An open β-strand edge offers backbone hydrogen bonds that water can also supply, so a binder has to pair with it while fitting the greasy and charged side chains on either side. That was the problem at this site on TsaE, a tRNA threonylcarbamoyladenosine biosynthesis protein from a Rhodobiaceae bacterium. All structures and effects described here came from computation, and none was confirmed by experiment.

Target sequence: MKDLIIRSERVQDTEKFANVIASLIKKHDLILLKGELGSGKTTFARSIINSKYFANDVGHIVPSPTFSLLQTYEFNKRIIGHADLYRVQNKEEMTVLDLQKIIDEGSLIVEWPEIIDSTISANILNINFEIQDNTLNLLVDDGGGWKDRIRSISLKS

Starting minibinder, 64 residues: PAELIRLRYRDRGAVITIYFPLGRLARDPARRRRFREIVAEAEANDTEREGFLAARRKLERALR

A model of the two together, with the target as the first chain:
């Protein structure tokens, strides 16, 4: 059962919703992005990080994590990480990333989160990027700690 | 082995840390070229240049 569905007909719709999520992110948040390659997950993650709530709307370059496993960004006193786990092959690689430490110190956005250990402790937001009839739908679910924040989005739209 | 190269730099008031798996860089020329691009982009803004030299040397050793 999905708590919220956001229809995205163009990339700007995805970016607009990313800015809404960015405005609600708190320390200890883990945002899990699921969906097929090219569905807009990286655009969404970069839009959060480049938003006025983190990097600001202007002047920050956020490199793609496609060739790295993890990037962390410190903006003033806020910390946010961006991980792409598509190419992670084993638990030893997960261990050296120490994702729990990033969550403890800030927030974390993860693309391809299926390998994440179920013992990770966070306030979890799940977003599934689903393409149907050339339309992108963002299927949003509370994974624990996001229920009231998701409700606040529904009441505003 | 699951060993990381860590690049830490400042870009327009943000502190950015990028984590690269050493073994994958050693085996993939396209990733090495992208790594070199990221390093070049970062060097203009980083007062801790010694860390970039160490990361570059670590990669070069893995390629031998």
């Amino acid at each position: 059962m999905k708590d919220l569905i956001i229809r995205s007909e163009r990339v700007q719709d995805t970016e607009k919703f990313a800015n809404v999520i960015a405005s609600l992110i708190k320390k200890h948040d883990l945002i899990l992005l699921k969906g097929e390659l090219g569905s807009g997950k990286t655009t969404f993650a970069r839009s959060i990080i480049n938003s006025k709530y983190f990097a600001n709307d202007v002047g920050h370059i956020v490199p793609s994590p496609t060739f790295s496993l993890l990037q962390t960004y410190e903006f003033n006193k806020r910390i946010i990480g961006h991980a792409d786990l598509y190419r992670v092959q084993n638990k030893e690689e997960m261990t050296v990333l120490d994702l729990q430490k990033i969550i403890d110190e800030g927030s974390l956005i993860v693309e391809w989160p299926e390998i994440i250990d179920s013992t990770i402790s966070a306030n979890i937001l799940n977003i599934n990027f689903e393409i149907q009839d050339n339309t992108l739908n963002l299927l949003v679910d509370d994974g624990g700690g996001w229920k009231d924040r998701i409700r606040s989005i529904s009441l505003k739209s | 082995p699951a060993e990381l190269i860590r690049l830490r730099y400042r870009d327009r008031g943000a502190v950015i840390t990028i984590y690269f798996p050493l073994g994958r860089l050693a085996r993939d020329p396209a990733r090495r070229r992208r790594f070199r691009e990221i390093v070049a982009e970062a060097e203009a803004n980083d007062t801790e240049r010694e860390g970039f030299l160490a990361a570059r040397r670590k990669l070069e050793r893995a390629l031998r």

In the starting model, the binder's second strand paired with target residues Leu69 to Glu74. Its first strand reached the target's Val96 and Leu97, and its first two helices met the target loop bearing Phe67. This design was the initial baseline, and each candidate was made by mutating the baseline of the time.

The first candidate carried E41A and was predicted to match the baseline, which was kept. Neither glutamate nor alanine at this position in the binder's second helix held a steady target contact. Binder Arg12 gained a hydrogen bond to the backbone of target Val58, with no evident benefit.

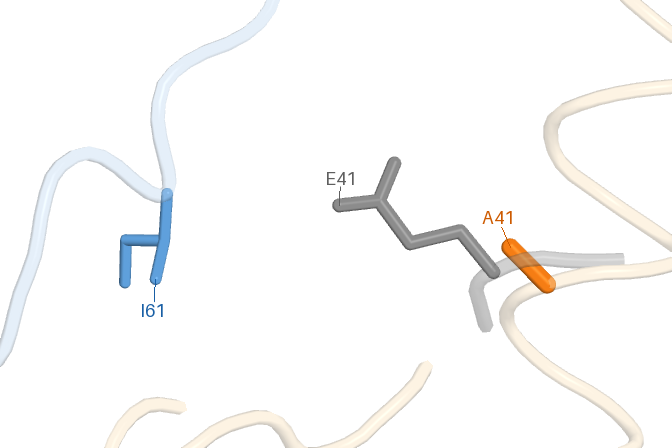
E41A near target Ile61, with the old side chain in gray, the new one in orange and target residues in blue. Dashes in these pictures mark polar contacts in a single prediction; the discussion ignores those that don't recur across predictions.

L4Y with R12F was a probable impairment. Binder Leu4 had rested on target Val96 and Leu97, and the loop residue Arg12 on target His60. With aromatic rings at both positions, the model found no reliable binding arrangement, so neither mutation could be singled out.

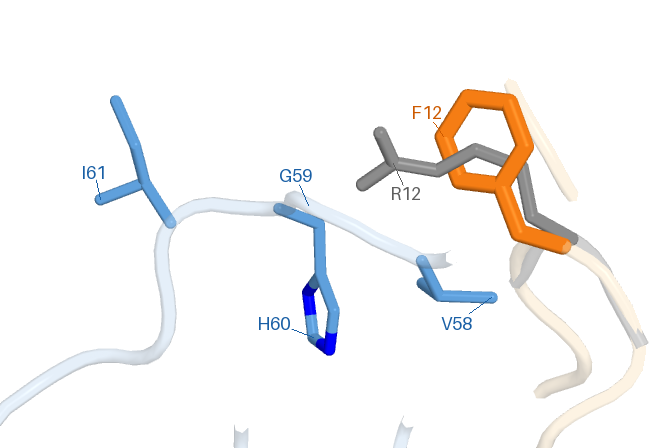
R12F beside target Val58, His60 and Ile61.

Predicted affinity was maintained after A14K, and the baseline stood. On the binder's second strand, Ala14 had touched target Phe75, whereas lysine reached Ala55 and Tyr73. Binder Asp11 and Arg12 gained hydrogen bonds to target His60, but binder Tyr19 lost its backbone bond to Leu69 and some packing lapsed. Gains and losses may have cancelled.

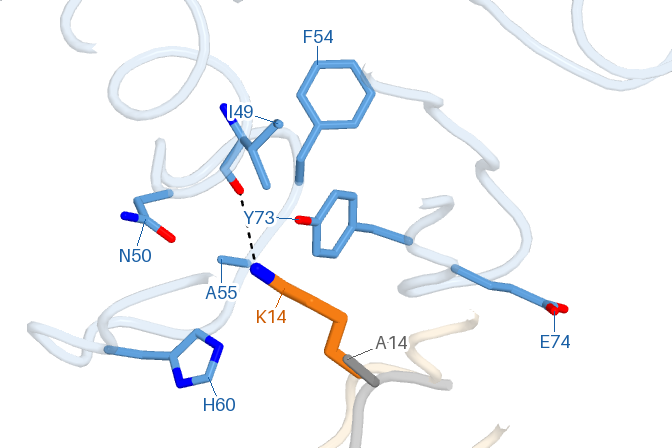
A14K among target Ala55, His60 and Tyr73.

P21A with R34W was expected to weaken binding greatly. Binder Pro21 had lain against target Leu69, and Arg34 against target Phe67. The candidate could not be placed with confidence. Lost proline rigidity or tryptophan's bulk could have been responsible, but the two were not separated.

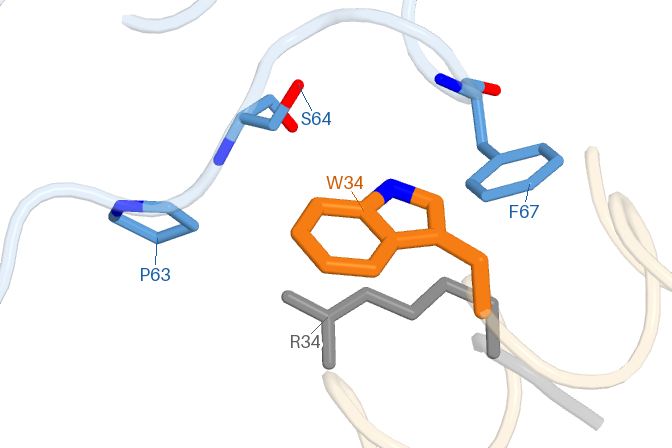
R34W, laid onto the earlier design's pose, near target Pro63, Ser64 and Phe67.

The A14V candidate was a stronger predicted binder and became the baseline. Valine traded alanine's contact with target Phe75 for Ala55, Val58 and Tyr73, while binder Ile38 gained target Pro63 and Phe67. Valine's branched, nonpolar side chain favors strands and probably filled this patch better than either a lone methyl or a flexible, charged lysine.

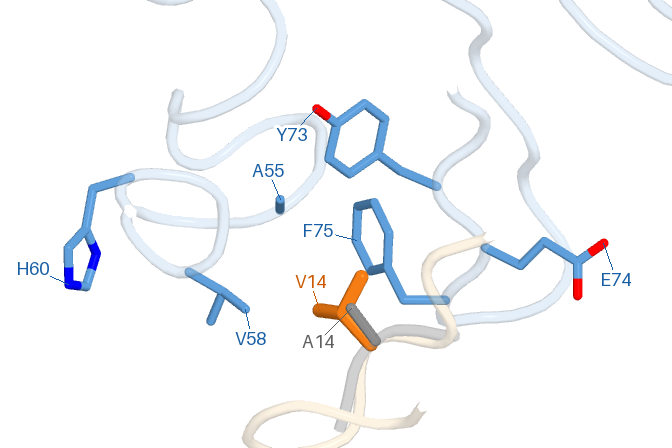
A14V among target Ala55, Val58, Tyr73 and Phe75.

With G13W and F20H, the next candidate was computed to underperform the baseline by a wide margin. Binder Gly13 had only grazed target Glu74 and Phe75, while Phe20 had sat against target Phe67 and Ser68. No dependable complex emerged. Tryptophan may have strained the loop, or the more polar histidine may have spoiled the packing.

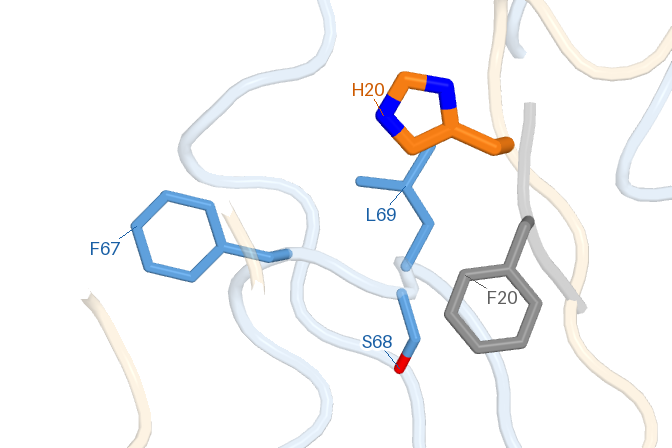
F20H beside target Phe67, Ser68 and Leu69.

I18R with F52P was a probable improvement, and both were carried forward. On the binder's pairing strand, arginine kept isoleucine's contacts with target Pro63 and Gln71 and added a hydrogen bond to Gln71. A long nonpolar stem with a polar tip plausibly suited this mixed surface. Position 52, in the binder's third helix, had no steady target contact before or after, though an indirect contribution remained possible.

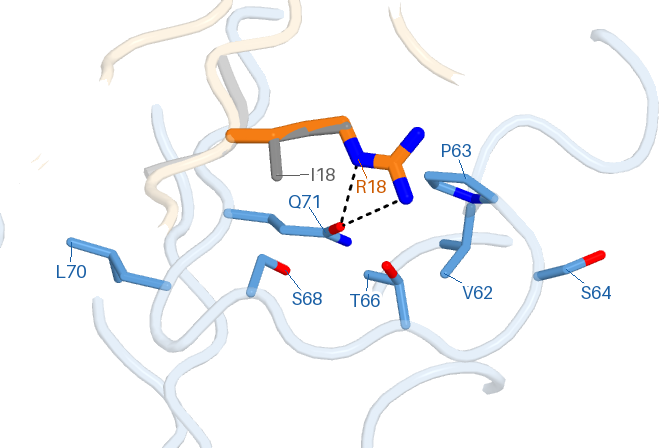
I18R among target Pro63, Ser64 and Gln71.

Predicted affinity increased after L25I, R31L and D46S, making this candidate the baseline. Binder positions 25 and 31 both stayed against target Phe67, but leucine removed a positive charge that had sat near target Arg87, presumably easing repulsion. Binder loop position 46 remained without steady contact, and Arg18 gained a hydrogen bond to the backbone of target Ser64. No mutation was tested alone, so the credit belonged to the set.

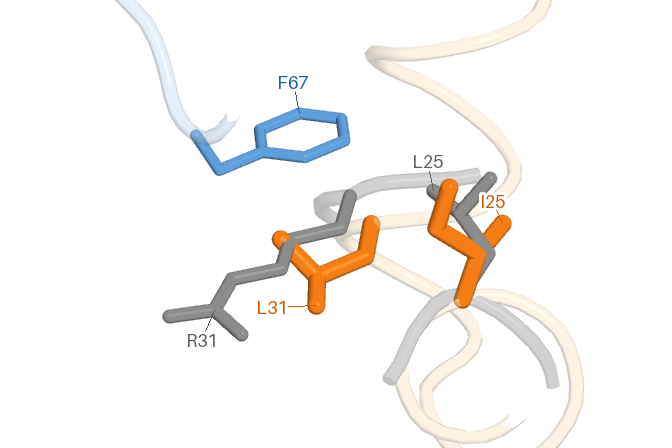
R31L and L25I around target Phe67.

P21F with I38V was expected to leave binding about unchanged and was not adopted. Binder Phe21 kept proline's contact with target Leu69 and extended to Glu93, Val96 and Leu97. The shorter Val38, however, nearly withdrew from target Thr66 and Phe67. One change may have offset the other.

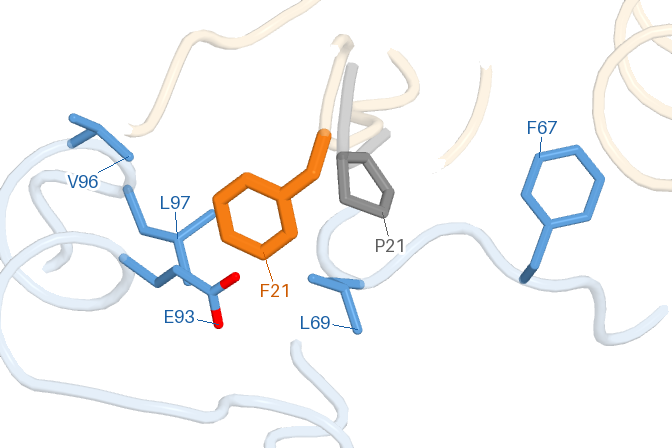
P21F among target Leu69, Glu93, Val96 and Leu97.

The Y19L candidate was an equivalent predicted binder, so tyrosine stayed. Leucine preserved the backbone hydrogen bonds to target Leu69 and Leu70, still lay against Leu70 and also reached Leu97, while binder Arg18 lost its bond to target Ser64. This position apparently needed strand pairing and a hydrophobic surface more than a ring.

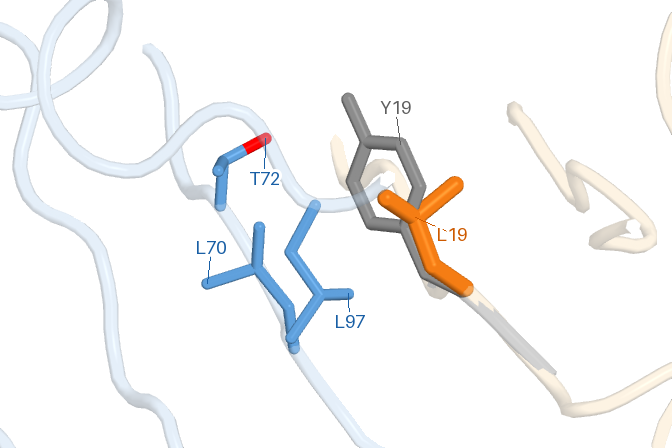
Y19L beside target Leu70, Thr72 and Leu97.

Carrying I16A, R24D and R34M, the next candidate was modelled to fall far short of the baseline. Binder Ala16 kept target Tyr73 but lost Ile61. In the first helix, Arg24 had formed a salt bridge with target Glu93, hydrogen-bonded to the Arg87 backbone and touched Gln89; aspartate exchanged all this for a salt bridge with Arg87. Binder Met34 still met target Phe67. The charge reversal and lost packing were both plausible causes.

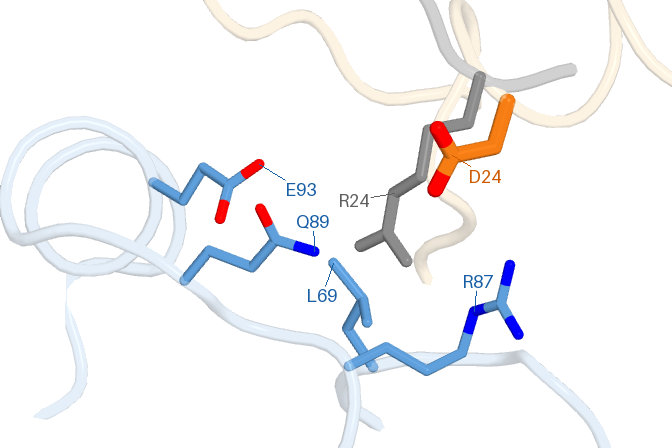
R24D among target Arg87, Gln89 and Glu93.

I25L with F35Y was a probable impairment. Restoring leucine at binder position 25 kept the contact with target Phe67, but tyrosine at 35 hardly reached the ring that phenylalanine had packed against. Its hydroxyl may have fitted poorly in this nonpolar cluster, although the reversion could also have contributed.

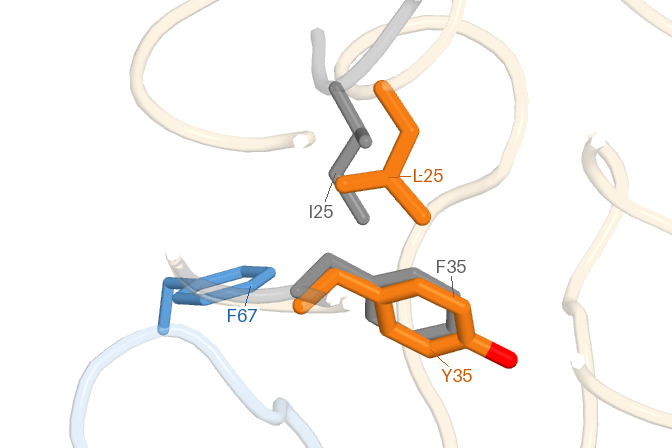
I25L and F35Y around target Phe67.

Predicted affinity decreased after R8K and L31Y. Lysine on the binder's first strand failed to keep arginine's salt bridge with target Glu74. Binder Tyr31 still touched target Phe67 and added a hydrogen bond to its backbone, but binder Ile25 and Phe35 lost Phe67, and Ile38 lost Thr66. The larger ring may have displaced its neighbors.

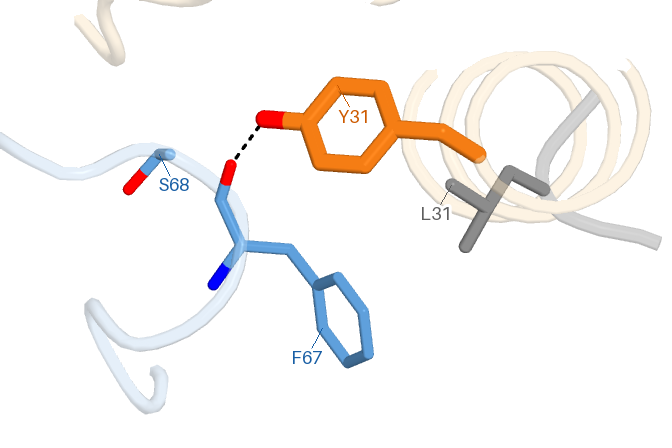
L31Y beside target Phe67 and Ser68.

R18F, F35N and I38V together were expected to weaken binding sharply. Binder Phe18 still covered target Pro63 and Gln71 but could not make arginine's hydrogen bonds to Ser64 and Gln71. Binder Asn35 only skimmed target Phe67, and Val38 left Thr66 and Phe67 for Pro63. Binder Tyr19 also lost its backbone bond to target Leu69. Polar and nonpolar losses probably compounded.

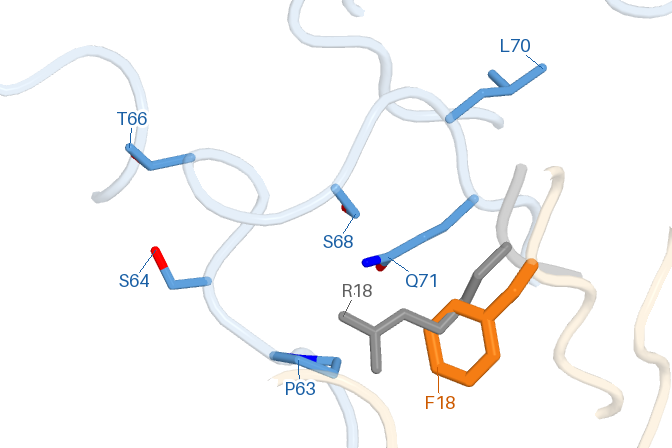
R18F among target Pro63, Ser64 and Gln71.

The candidate with L4F, F20G and I25K was a far weaker predicted binder, and its placement on the target was uncertain. Binder Phe20 and Ile25 had both helped enclose target Phe67, so removing one side chain and charging the other may have dismantled that cluster. The effect of enlarging binder Leu4, next to target Val96 and Leu97, could not be separated.

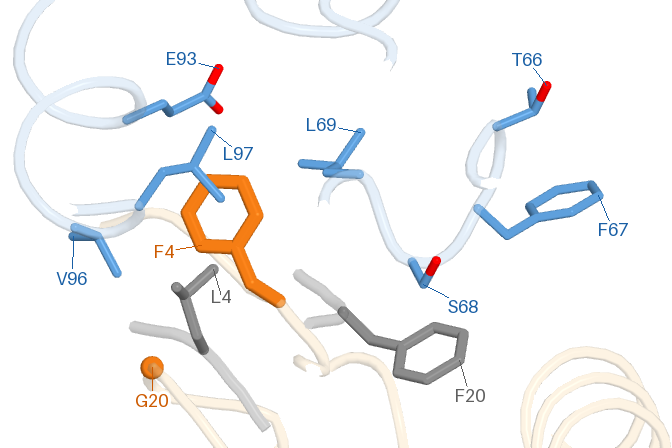
L4F and F20G near target Phe67, Leu69, Val96 and Leu97.

Combining L4F with L31Y was computed to underperform the baseline heavily. Binder Phe4 added target Leu69 and Glu93 to leucine's contacts, and Tyr31 again bonded to the Phe67 backbone. Yet binder Arg18 lost its bond to target Ser64, Tyr19 its backbone bond to Leu69, and Ala2 its contact with Glu93. The larger rings may have shifted the binder out of its best fit.

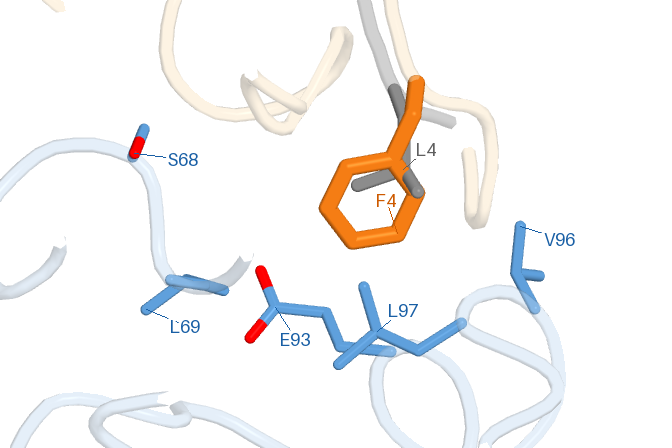
L4F among target Leu69, Glu93, Val96 and Leu97.

The best design overall carried A14V, I18R, L25I, R31L, D46S and F52P. It was predicted to bind far better than the starting design, with a confidently modelled interface.

Final sequence: PAELIRLRYRDRGVVITRYFPLGRIARDPALRRRFREIVAEAEANSTEREGPLAARRKLERALR

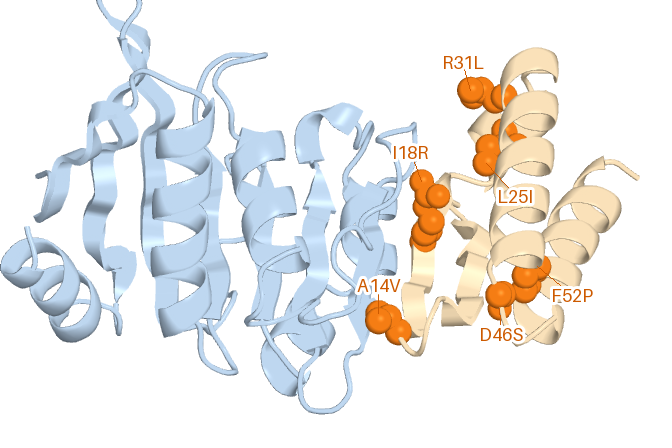
The final complex, with the target in pale blue, the binder in pale orange and side chains that differ from the start as orange spheres.

The predictions favored a binder that paired with the target's strand edge through the backbones of positions 15, 17 and 19, with either tyrosine or leucine at 19. Along that binder strand, they favored valine at 14 near target Ile61 and Phe75, isoleucine at 16 against Ile61 and Tyr73, and arginine at 18 to pack on Pro63 and hydrogen-bond to Gln71 and Ser64. Target Phe67 appeared to want a largely nonpolar enclosure, supplied by binder Phe20, Ile25, Leu31, Phe35 and Ile38 alongside Arg34. The best models also kept binder Arg8 and Arg24 opposite target Glu74 and Glu93, and Leu4 against Val96 and Leu97.

The changes to avoid were less certain, because every losing candidate combined mutations. The predictions disfavored sets that put aromatic rings at binder positions 4 or 31, made positions 20, 25 or 35 more polar, or replaced the arginines at 8, 18 or 24. Added contacts did not reliably improve predicted binding when existing ones were lost in exchange.